The target site, on a thioesterase domain-containing protein from Agaricales, posed a problem of mixed chemistry. Nonpolar side chains on its helices lay beside charged residues and loops with exposed backbone, so a binder had to cover greasy surface without leaving polar groups buried and unpaired.

Target sequence: MATSTNAPPHALQHKGRPHFDTSQVAGNAPEEIKRVLGDPRTFFASFLKPGERPLNGFGKDIMERMTVTELSILQKAEEPEKMEGRAVLEVDVSEDMVNGGGNIHGGCSAFLIDMASSFALTALNLYETGRKHPSVSQSLNVVYHSPAAIGERIRLVNTTLTVGKRTESVRTESTPSFFNPLRIRFSLGSDQIWNVTHHRLVASGVHIKMMPSKPKANL

Starting nanobody (VHH) sequence: QVQLQESGGGLVQPGGSLRLSCAASGRISSDESMSWFRQAPGKEREFVATASSIEGRTFYADSVQGRFTVSRDNAKNTVYLQMNSLKPEDTAVYYCAIGDFLSPYDSPDYWGQGTQVTVSS

Here is the predicted structure of the unmutated complex.
């Protein structure tokens, strides 16, 4: 078979996204949010600048096997005028996820919590501000409870606990032209991994995200 | 290539009103927000308002909340900004912009050329 030059992704030639059947995504999130977050590949591609090639980043093969099973925007029980984002993802434990004993590696569990919590936060940000907000991890605290072996199915349950703002210096994204009370500067999420096969909690975590620092001017 | 054309700017007295329009040359996706930004002389460009297609929601900067109203007409690929109770501080070049929901907040995909609004007695 003759080899050919890889063409750039055709998505850069269209204004809209490929159709995604949102009927497979449970939860009450608006259909517009389900269309953009219900397919993990669409969400992850959004971090590429126009014309950039996809990198074989950390955990790419794992992320490509995940499915989004729920997206919800829920009232908080103790603060009913506030909302929380909820996202549920599932994946089977595979050989590239395990330690030497054939159980999910603790580092993989931390990676899954780090990555999957972004779906809940982004769903909430889209609902409350109409836009995705850039964020970076500030801290990740994980507690490991039980194993999940190769071939077992895990469920990642992610909810936003607190989303807030803080005053930033004039060198940050807080300048008047981009200062917006809807801008999210801090988030705290509760994240859980469940072994669906054995109905046990595998790991739980708290993930704090912050708005990234503005690039420094060249000095 | 989507092109954006703003109109409706001009000179107005304090307390007056203006209505800006921005027409897009191509079809606007249901996944795109249509927004207004402004830039006063010697200042950085700032967010004014967004008309999102998510449940018809609208969002405003604090400085214009209650005075400005954004709306969109998807059939005409047009976004509007109704500006009431105008103040001298609202004097700026107003830009419309289109960005995908997943585009960075401060980096819309397409910008118009701008329309001048001047509020002075």
């Amino acid at each position: 078979m003759a080899t050919s030059t890889n063409a750039p992704p055709h998505a850069l030639q269209h204004k809209g996204r490929p159709h995604f059947d949102t009927s497979q995504v449970a939860g009450n999130a608006p259909e517009e949010i389900k269309r953009v977050l219900g397919d993990p590949r669409t969400f992850f591609a959004s971090f590429l600048k126009p014309g950039e090639r996809p990198l074989n980043g950390f955990g790419k093969d794992i992320m490509e096997r995940m499915t989004v099973t729920e997206l919800s925007i829920l009232q908080k029980a103790e603060e009913p005028e506030k909302m929380e984002g909820r996202a549920v993802l599932e994946v089977d434990v595979s050989e590239d996820m395990v330690n030497g004993g054939g159980n999910i590696h603790g580092g993989c569990s931390a990676f899954l919590i780090d990555m999957a919590s972004s779906f809940a936060l982004t769903a909430l940000n889209l609902y409350e501000t109409g836009r995705k907000h850039p964020s970076v991890s500030q801290s990740l605290n994980v507690v490991y409870h039980s194993p999940a072996a190769i071939g077992e199915r895990i469920r990642l349950v992610n909810t936003t606990l607190t989303v807030g703002k803080r005053t930033e210096s004039v060198r940050t994204e807080s300048t008047p032209s981009f200062f917006n009370p809807l801008r999210i500067r801090f988030s705290l999420g509760s994240d859980q991994i469940w072994n669906v096969t054995h109905h046990r909690l595998v790991a739980s975590g708290v993930h704090i995200k912050m708005m990234p620092s503005k690039p420094k001017a060249n000095l | 290539q989507v092109q954006l054309q703003e109109s409706g700017g001009g000179l107005v007295q304090p307390g007056g009103s203006l209505r800006l329009s921005c027409a897009a040359s191509g079809r606007i996706s249901s996944d795109e927000s249509m927004s207004w930004f402004r830039q006063a002389p010697g200042k950085e460009r700032e967010f004014v308002a967004t008309a999102s297609s998510i449940e018809g929601r609208t969002f405003y900067a604090d400085s214009v909340q209650g005075r400005f109203t954004v709306s969109r007409d998807n059939a005409k690929n047009t976004v509007y900004l109704q500006m009431n109770s105008l103040k001298p501080e609202d004097t700026a070049v107003y830009y419309c912009a289109i960005g995908d929901f997943l585009s960075p907040y401060d980096s819309p995909d397409y910008w118009g050329q701008g329309t001048q609004v001047t509020v002075s007695s």

All structures and binding effects described here were computed, and none was measured. Residues are numbered sequentially along each chain, rather than by an antibody scheme.

At the start, all three binding loops (CDRs) engaged the target. In CDR1, Asp31 formed salt bridges with target Arg17 and Arg35. In CDR2, Ile54 lay against target Pro30, Ile33 and Leu126, while Arg57 and Phe59 followed the target from Tyr127 to Gly130. In CDR3, Phe101 and Leu102 met target Val36, and Tyr105 rested on target Arg131 and His133. Each round edited the best design so far, the baseline, and its edits were carried forward only if predicted affinity rose.

## Round 1: CDR2 and CDR3

Glu55Gly and Leu102Tyr together gave a far lower predicted affinity. In the baseline, Glu55 had rested on target Pro30, and Leu102 on target Val36, Ser46 and Lys132. The variant could not be placed reliably, so its contacts were unknown. Glycine may have loosened CDR2, or tyrosine may have been too bulky for the leucine site.

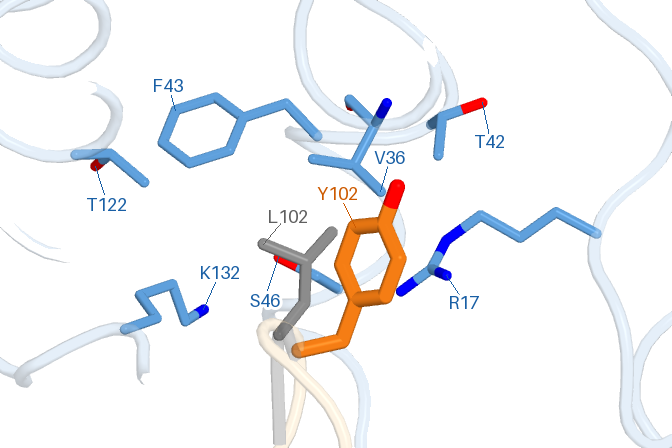
Leu102Tyr is overlaid on the earlier pose near target Val36, Ser46 and Lys132, with the old side chain gray, the new one orange and target residues blue. Only one of the repeated predictions is pictured each time, with dashes for its possible hydrogen bonds; only those that persist from model to model count as bonds in the text.

## Round 2: CDR1 and CDR3

With Ser29Phe, Ile98Phe and Phe101Leu, predicted affinity was higher, and this variant became the baseline. Phe29 reached target His14, where serine had made no lasting contact, while position 98 remained without a steady partner. Leu101 still touched target Glu32 and Val36 but gave up target Leu126 and a backbone hydrogen bond to target Lys132.

The pose shifted, bringing framework Phe47 onto target Arg131 and Tyr105 onto target Pro134, while Leu102 exchanged target Lys132 for Thr42. The added packing plausibly outweighed the losses, although no single edit could be credited.

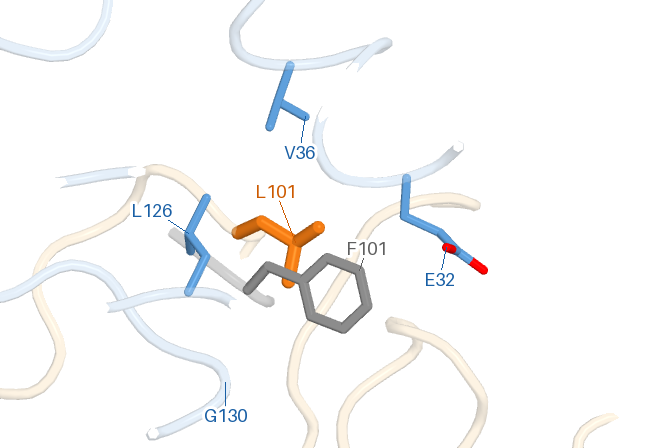
Phe101Leu is shown with target Glu32, Val36, Leu126 and Gly130.

## Round 3: CDR3

Asp100Glu and Ser103Ala lowered predicted affinity sharply and left the binding mode uncertain. In this baseline, Asp100 had no stable target contact and Ser103 only grazed target Lys132, so the contacts did not explain the loss. Short polar side chains often brace loop turns, and either may have done so here.

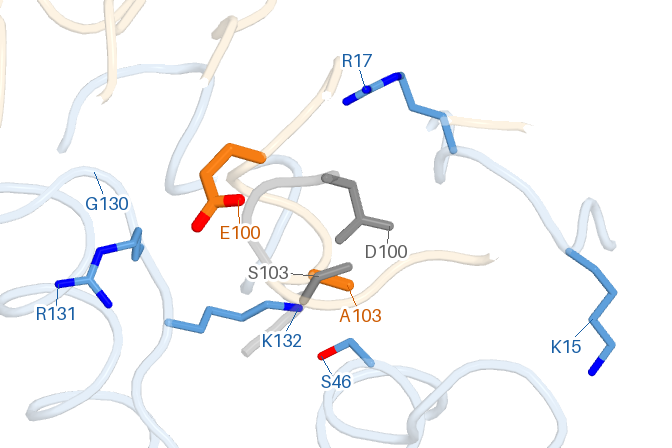
Asp100Glu and Ser103Ala appear near target Arg17, Ser46, Arg131 and Lys132.

## Round 4: CDR1 and CDR3

Predicted affinity was lower after Ser33Tyr and Tyr105Arg. Tyr105 had covered target Arg131, His133 and Pro134 and shared a backbone hydrogen bond with target Lys132; in the altered pose, arginine lay against target Pro50 instead. Tyr33 leaned on target Arg131, which serine had only brushed, but Phe47 lost that residue, and Leu101 left target Glu32 and Val36. Gains such as a hydrogen bond from Arg57 to target Tyr127 apparently did not compensate. Arginine may also have suited the basic target loop poorly.

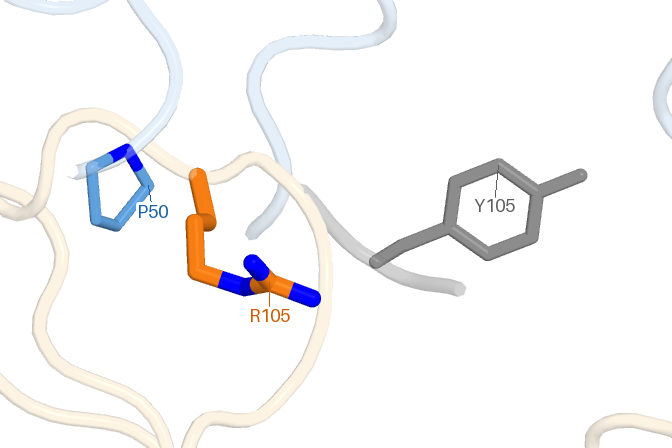
Tyr105Arg is shown beside target Pro50, with the old binder overlaid on the new pose.

## Round 5: CDR3

The single edit Asp109Tyr made predicted affinity far lower. Asp109 had made no persistent contact with the target, and the variant had no dependable pose. The cause was therefore unclear, though the aspartate may have helped to shape the base of CDR3.

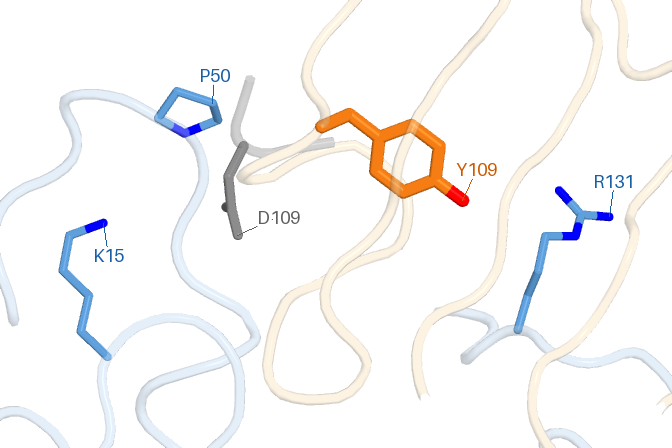
Asp109Tyr is shown with target Lys15, Pro50 and Arg131.

## Round 6: CDR1 and CDR2

Pairing Ser33Asp with Ile54Trp caused a large drop in predicted affinity, and no convincing complex emerged. Ile54 had fitted against the nonpolar cluster of target Pro30, Ile33 and Leu126, where an indole ring may have been too large. Alternatively, replacing Ser33, which lightly touched target Gly130 and Arg131, may have put a negative charge too near a backbone carbonyl.

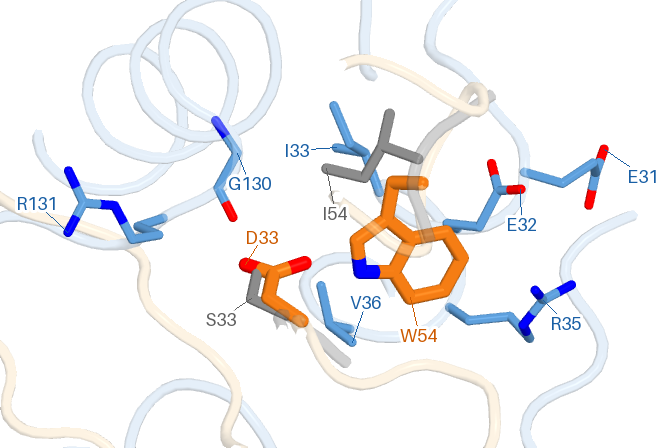
Ile54Trp and Ser33Asp are overlaid on the earlier pose near target Glu32, Ile33, Gly130 and Arg131.

## Round 7: CDR1 and CDR3

Ile28Leu, Ser30Arg and Tyr105Gly produced a much lower predicted affinity. Neither new CDR1 residue held on to the target, although Ser30 had skimmed target His14. Gly105 made backbone hydrogen bonds with target Ser46, Leu48 and Lys132, but the packing of the tyrosine ring was gone. As the binder moved, Leu102 also lost target Thr42, Phe43 and Ser46. The new hydrogen bonds seemed a poor exchange for buried side-chain surface.

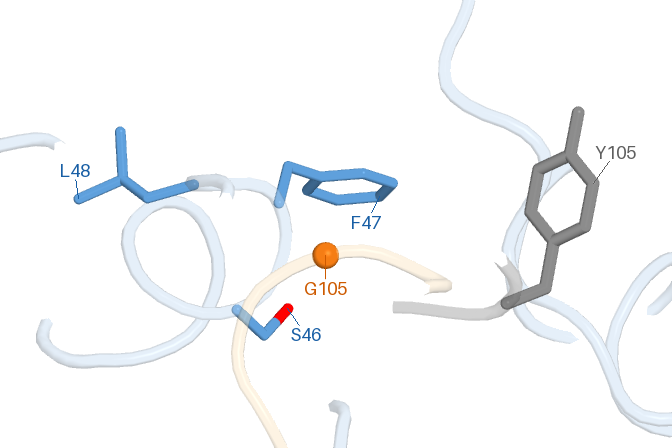
Tyr105Gly appears with target Ser46, Phe47 and Leu48, with the old binder overlaid on the new pose.

## Round 8: CDR1 and CDR3

After Ile28Asp and Leu102Tyr, predicted affinity was far lower and the pose was unresolved. Ile28 had no regular partner, whereas Leu102 had nestled among target Val36, Thr42, Phe43 and Ser46. Round 1 shared both Leu102Tyr and this outcome, suggesting that a phenol ring fitted the site badly, though neither round tested it alone.

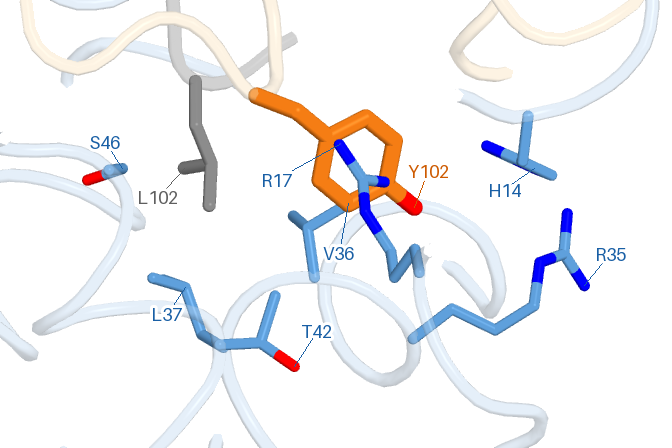
Leu102Tyr is superimposed on the earlier pose among target Val36, Leu37, Thr42 and Ser46.

## Round 9: CDR1 and CDR2

The combination of Ser30Thr, Ile54Asn and Glu55Ile greatly lowered predicted affinity, with no trustworthy placement of the binder. Ser30 had been marginal at target His14, and Glu55 had touched target Pro30. The likeliest chemical mismatch was the polar amide of Asn54 at the target's Pro30, Ile33 and Leu126 patch, but the edits could not be separated.

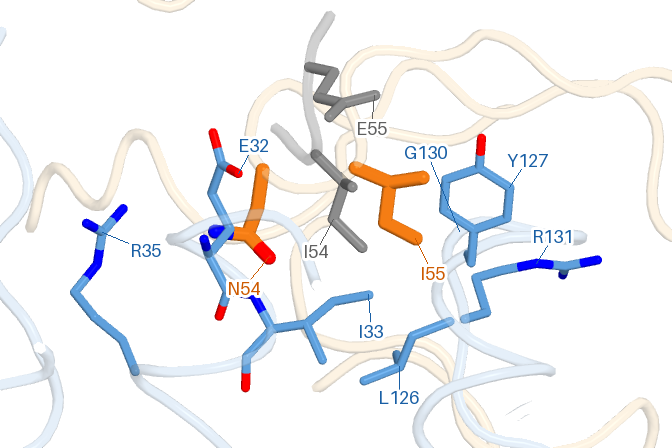
Ile54Asn and Glu55Ile are overlaid on the earlier pose near target Glu32, Ile33, Leu126 and Tyr127.

## Round 10: CDR2

Phe59His alone left predicted affinity far lower. Phe59 had lain along target Glu128, Thr129 and Gly130, where a helix ends. The variant gave no reliable pose to inspect, but histidine is smaller and more polar, so this surface probably favored a hydrophobic face over aromatic character alone.

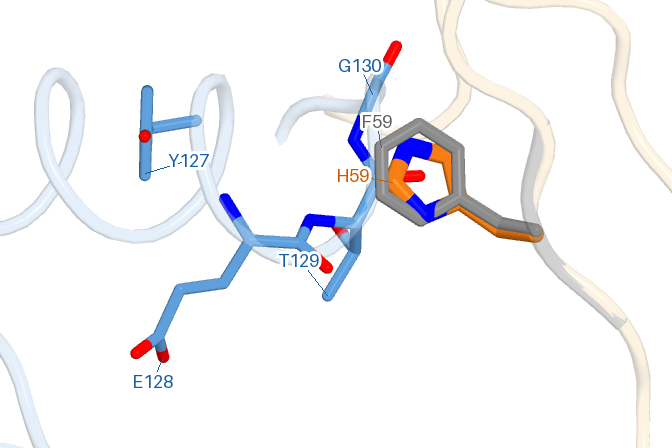
Phe59His is laid onto the earlier pose beside target Tyr127, Glu128, Thr129 and Gly130.

## Round 11: CDR1 and CDR3

Ile28Thr, Phe29Ser and Tyr105Pro left predicted affinity about unchanged, and the baseline was retained. Position 28 stayed disengaged, and Ser29 lost target His14. Pro105 kept target Pro134 and added target Phe179, but gave up the other contacts of tyrosine, including the backbone hydrogen bond. In the shifted pose, Arg57 hydrogen-bonded to target Tyr127 and Leu102 regained target Lys132, while Leu101 left target Glu32. Gains and losses appeared to cancel, so tyrosine was not indispensable in this combination.

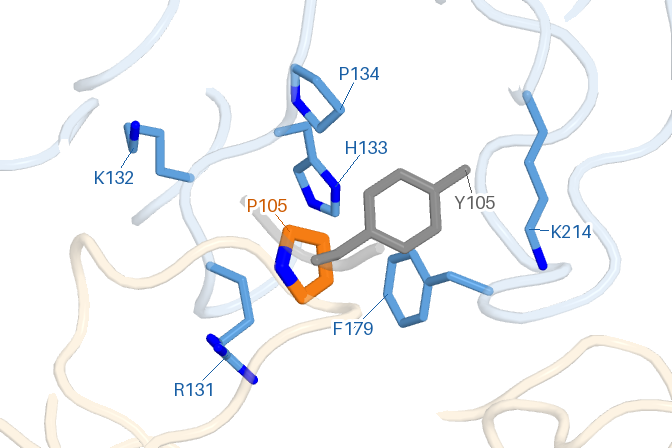
Tyr105Pro is shown with target Arg131, His133, Pro134 and Phe179.

## Round 12: CDR1

Ser33Asn gave a higher predicted affinity and was carried forward. Serine had scarcely reached target Gly130 and Arg131, whereas asparagine formed a hydrogen bond to the backbone of target Gly130 as the pose adjusted. Its slightly longer, neutral side chain probably spanned the gap better. Unlike the aspartate of round 6, it could donate a hydrogen bond, and it lacked the bulk of the tyrosine of round 4, though both of those had come with other edits.

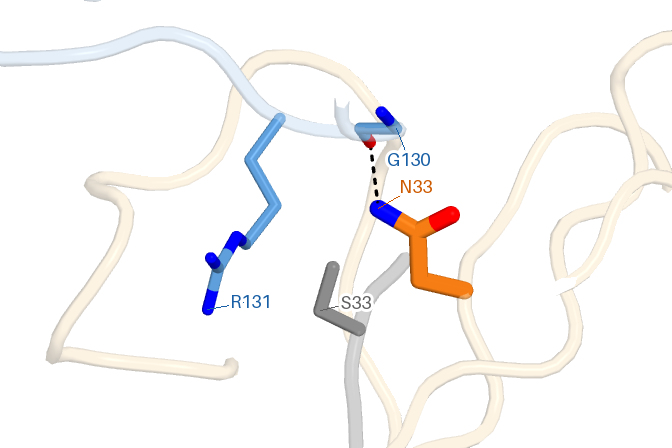
Ser33Asn appears beside target Gly130 and Arg131.

## Round 13: CDR2 and CDR3

Ser52Met, Tyr105Phe and Asp109Asn brought a steep fall in predicted affinity. Met52 pressed on target Gly130, which serine had only grazed, and position 109 remained unengaged. Phe105 kept target Arg131 but lost target His133, Pro134 and the backbone bond to Lys132.

The binder also moved: Asp31 gained a salt bridge with target Arg17, Ile54 traded target Leu126 for Glu32, Glu55 left target Pro30, and Leu102 left target Phe43. Methionine may have wedged the surfaces apart, but either conservative edit could have contributed.

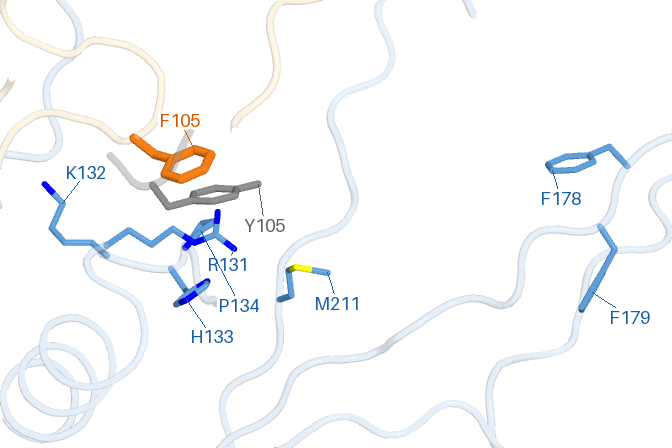
Tyr105Phe is shown with target Arg131, Lys132, His133 and Pro134.

## Round 14: CDR1 and CDR3

With Ile28Leu, Leu102Gly and Tyr105Ile, predicted affinity was much lower. In a changed pose, Leu28 found target Leu12, and Ile105 lay on target Phe47, His133 and Pro134, without the former links to target Arg131 and Lys132. Gly102 made only glancing contacts where leucine had filled the space by target Val36, Thr42, Phe43 and Ser46. Asp100 also lost the salt bridge with target Arg17 that it made in this baseline. Emptying the leucine site was a plausible major cost.

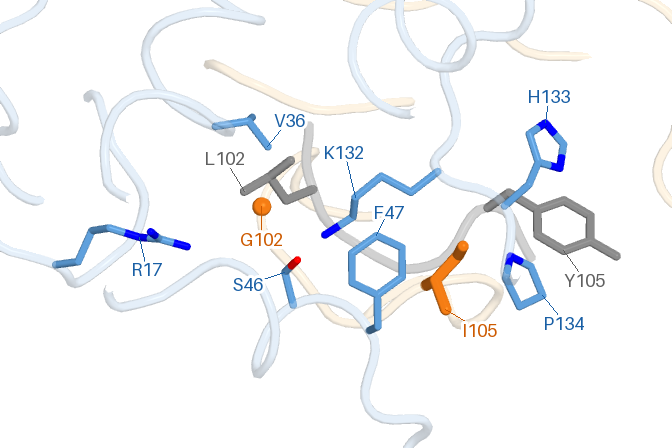
Leu102Gly and Tyr105Ile appear with target Val36, Ser46, Phe47, His133 and Pro134.

## Round 15: CDR2 and CDR3

Glu55Pro, Asp100Asn and Leu102Asp lowered predicted affinity by a wide margin, and the variant could not be positioned with confidence. The edits replaced the partner of target Pro30, neutralized the charge paired with target Arg17, and put a carboxylate at the position facing target Val36 and Phe43. Burying that charge would be costly, and proline may also have distorted CDR2.

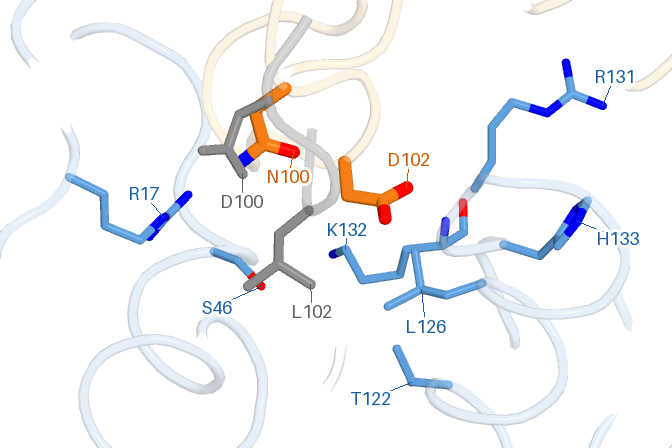
Leu102Asp and Asp100Asn are overlaid on the earlier pose near target Arg17, Ser46 and Lys132.

## Round 16: CDR1 and CDR3

Phe29Ser and Asp100Trp raised predicted affinity, and both entered the baseline. Ser29 gave up packing against target His14 and Lys15. Trp100 exchanged the salt bridge with target Arg17 for contact with target Val36, Thr42 and Ser46, and Asp31 also came against target Val36. The indole extended coverage of the helical surface beside Leu102, which may have been worth more than the ion pair. This made tryptophan the likelier source of the gain, although it was not tested alone.

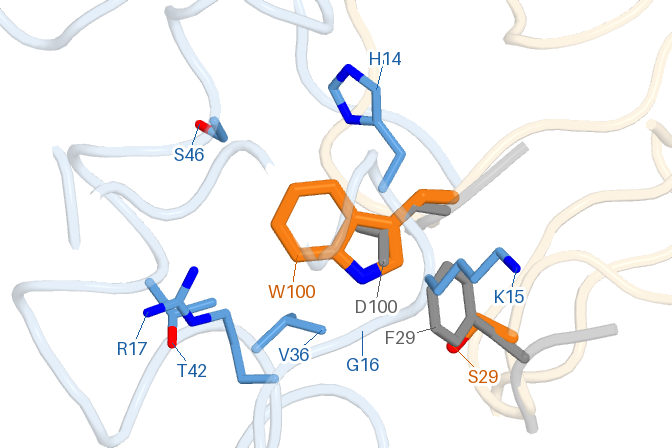
Asp100Trp and Phe29Ser are shown with target His14, Lys15, Arg17, Val36, Thr42 and Ser46.

## Round 17: CDR3

Asp109Tyr, applied to the new baseline, gave a far lower predicted affinity, as in round 5. Asp109 now touched target His14, whereas tyrosine met target Gln13. The pose shifted, and Leu102 lost a backbone hydrogen bond to target Lys132. Because the edit was unfavorable whether or not the aspartate touched the target, an indirect effect on how CDR3 sat seemed likely.

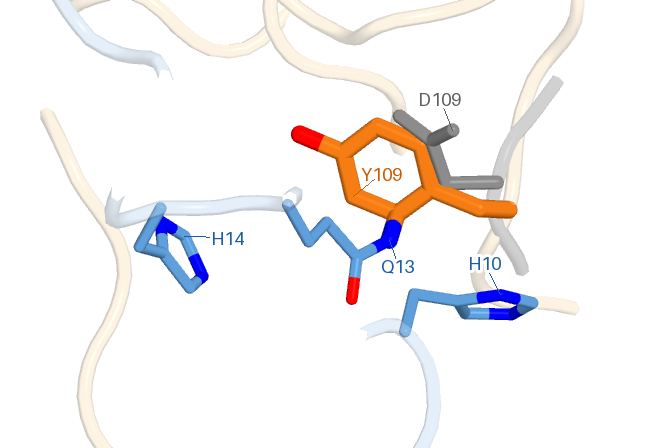
Asp109Tyr appears with target His10, Gln13 and His14.

## The resulting design and the target's preferences

The best design came from round 16. It carried Ser33Asn, Ile98Phe, Asp100Trp and Phe101Leu, with position 29 back at its original serine. Its predicted affinity was far higher than that of the start, and its interface was modelled with moderate confidence.

Final sequence: QVQLQESGGGLVQPGGSLRLSCAASGRISSDENMSWFRQAPGKEREFVATASSIEGRTFYADSVQGRFTVSRDNAKNTVYLQMNSLKPEDTAVYYCAFGWLLSPYDSPDYWGQGTQVTVSS

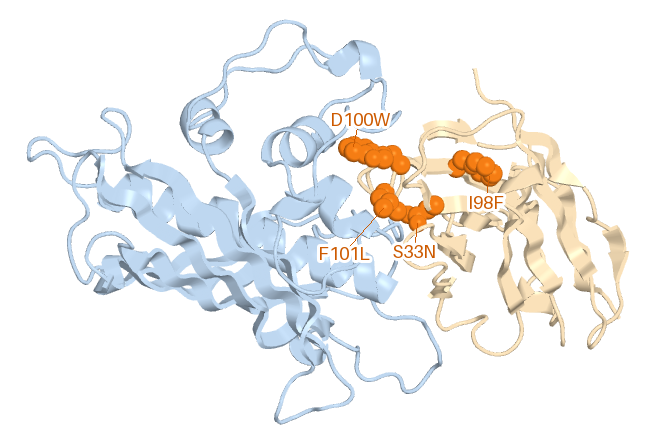
The final complex is shown with the target pale blue, the binder pale orange and the side chains that differ from the start as orange spheres.

The predictions favored hydrophobic coverage of the target's helices. In CDR3, this meant Trp100, Leu101 and Leu102 gathered around target Val36. In CDR2, it meant aliphatic Ile54 on target Pro30, Ile33 and Leu126, and the nonpolar ring of Phe59 along target Tyr127 to Gly130. Polar contacts bordered these patches: the neutral amide of Asn33 bonded to the target Gly130 backbone, Arg57 bonded to target Tyr127, and Asp31 and framework Glu44 formed salt bridges with target Arg35 and Lys214, respectively. Tyr105 and framework Phe47 lay on target Arg131, and proline was the only replacement at 105 seen without a predicted loss.

Single edits argued most directly for asparagine at binder position 33, and against histidine at 59 or tyrosine at 109. Combined edits suggested, less firmly, avoiding tyrosine, glycine or aspartate at 102 and a very bulky or polar residue at 54. At both positions, the predictions favored a medium-sized aliphatic side chain.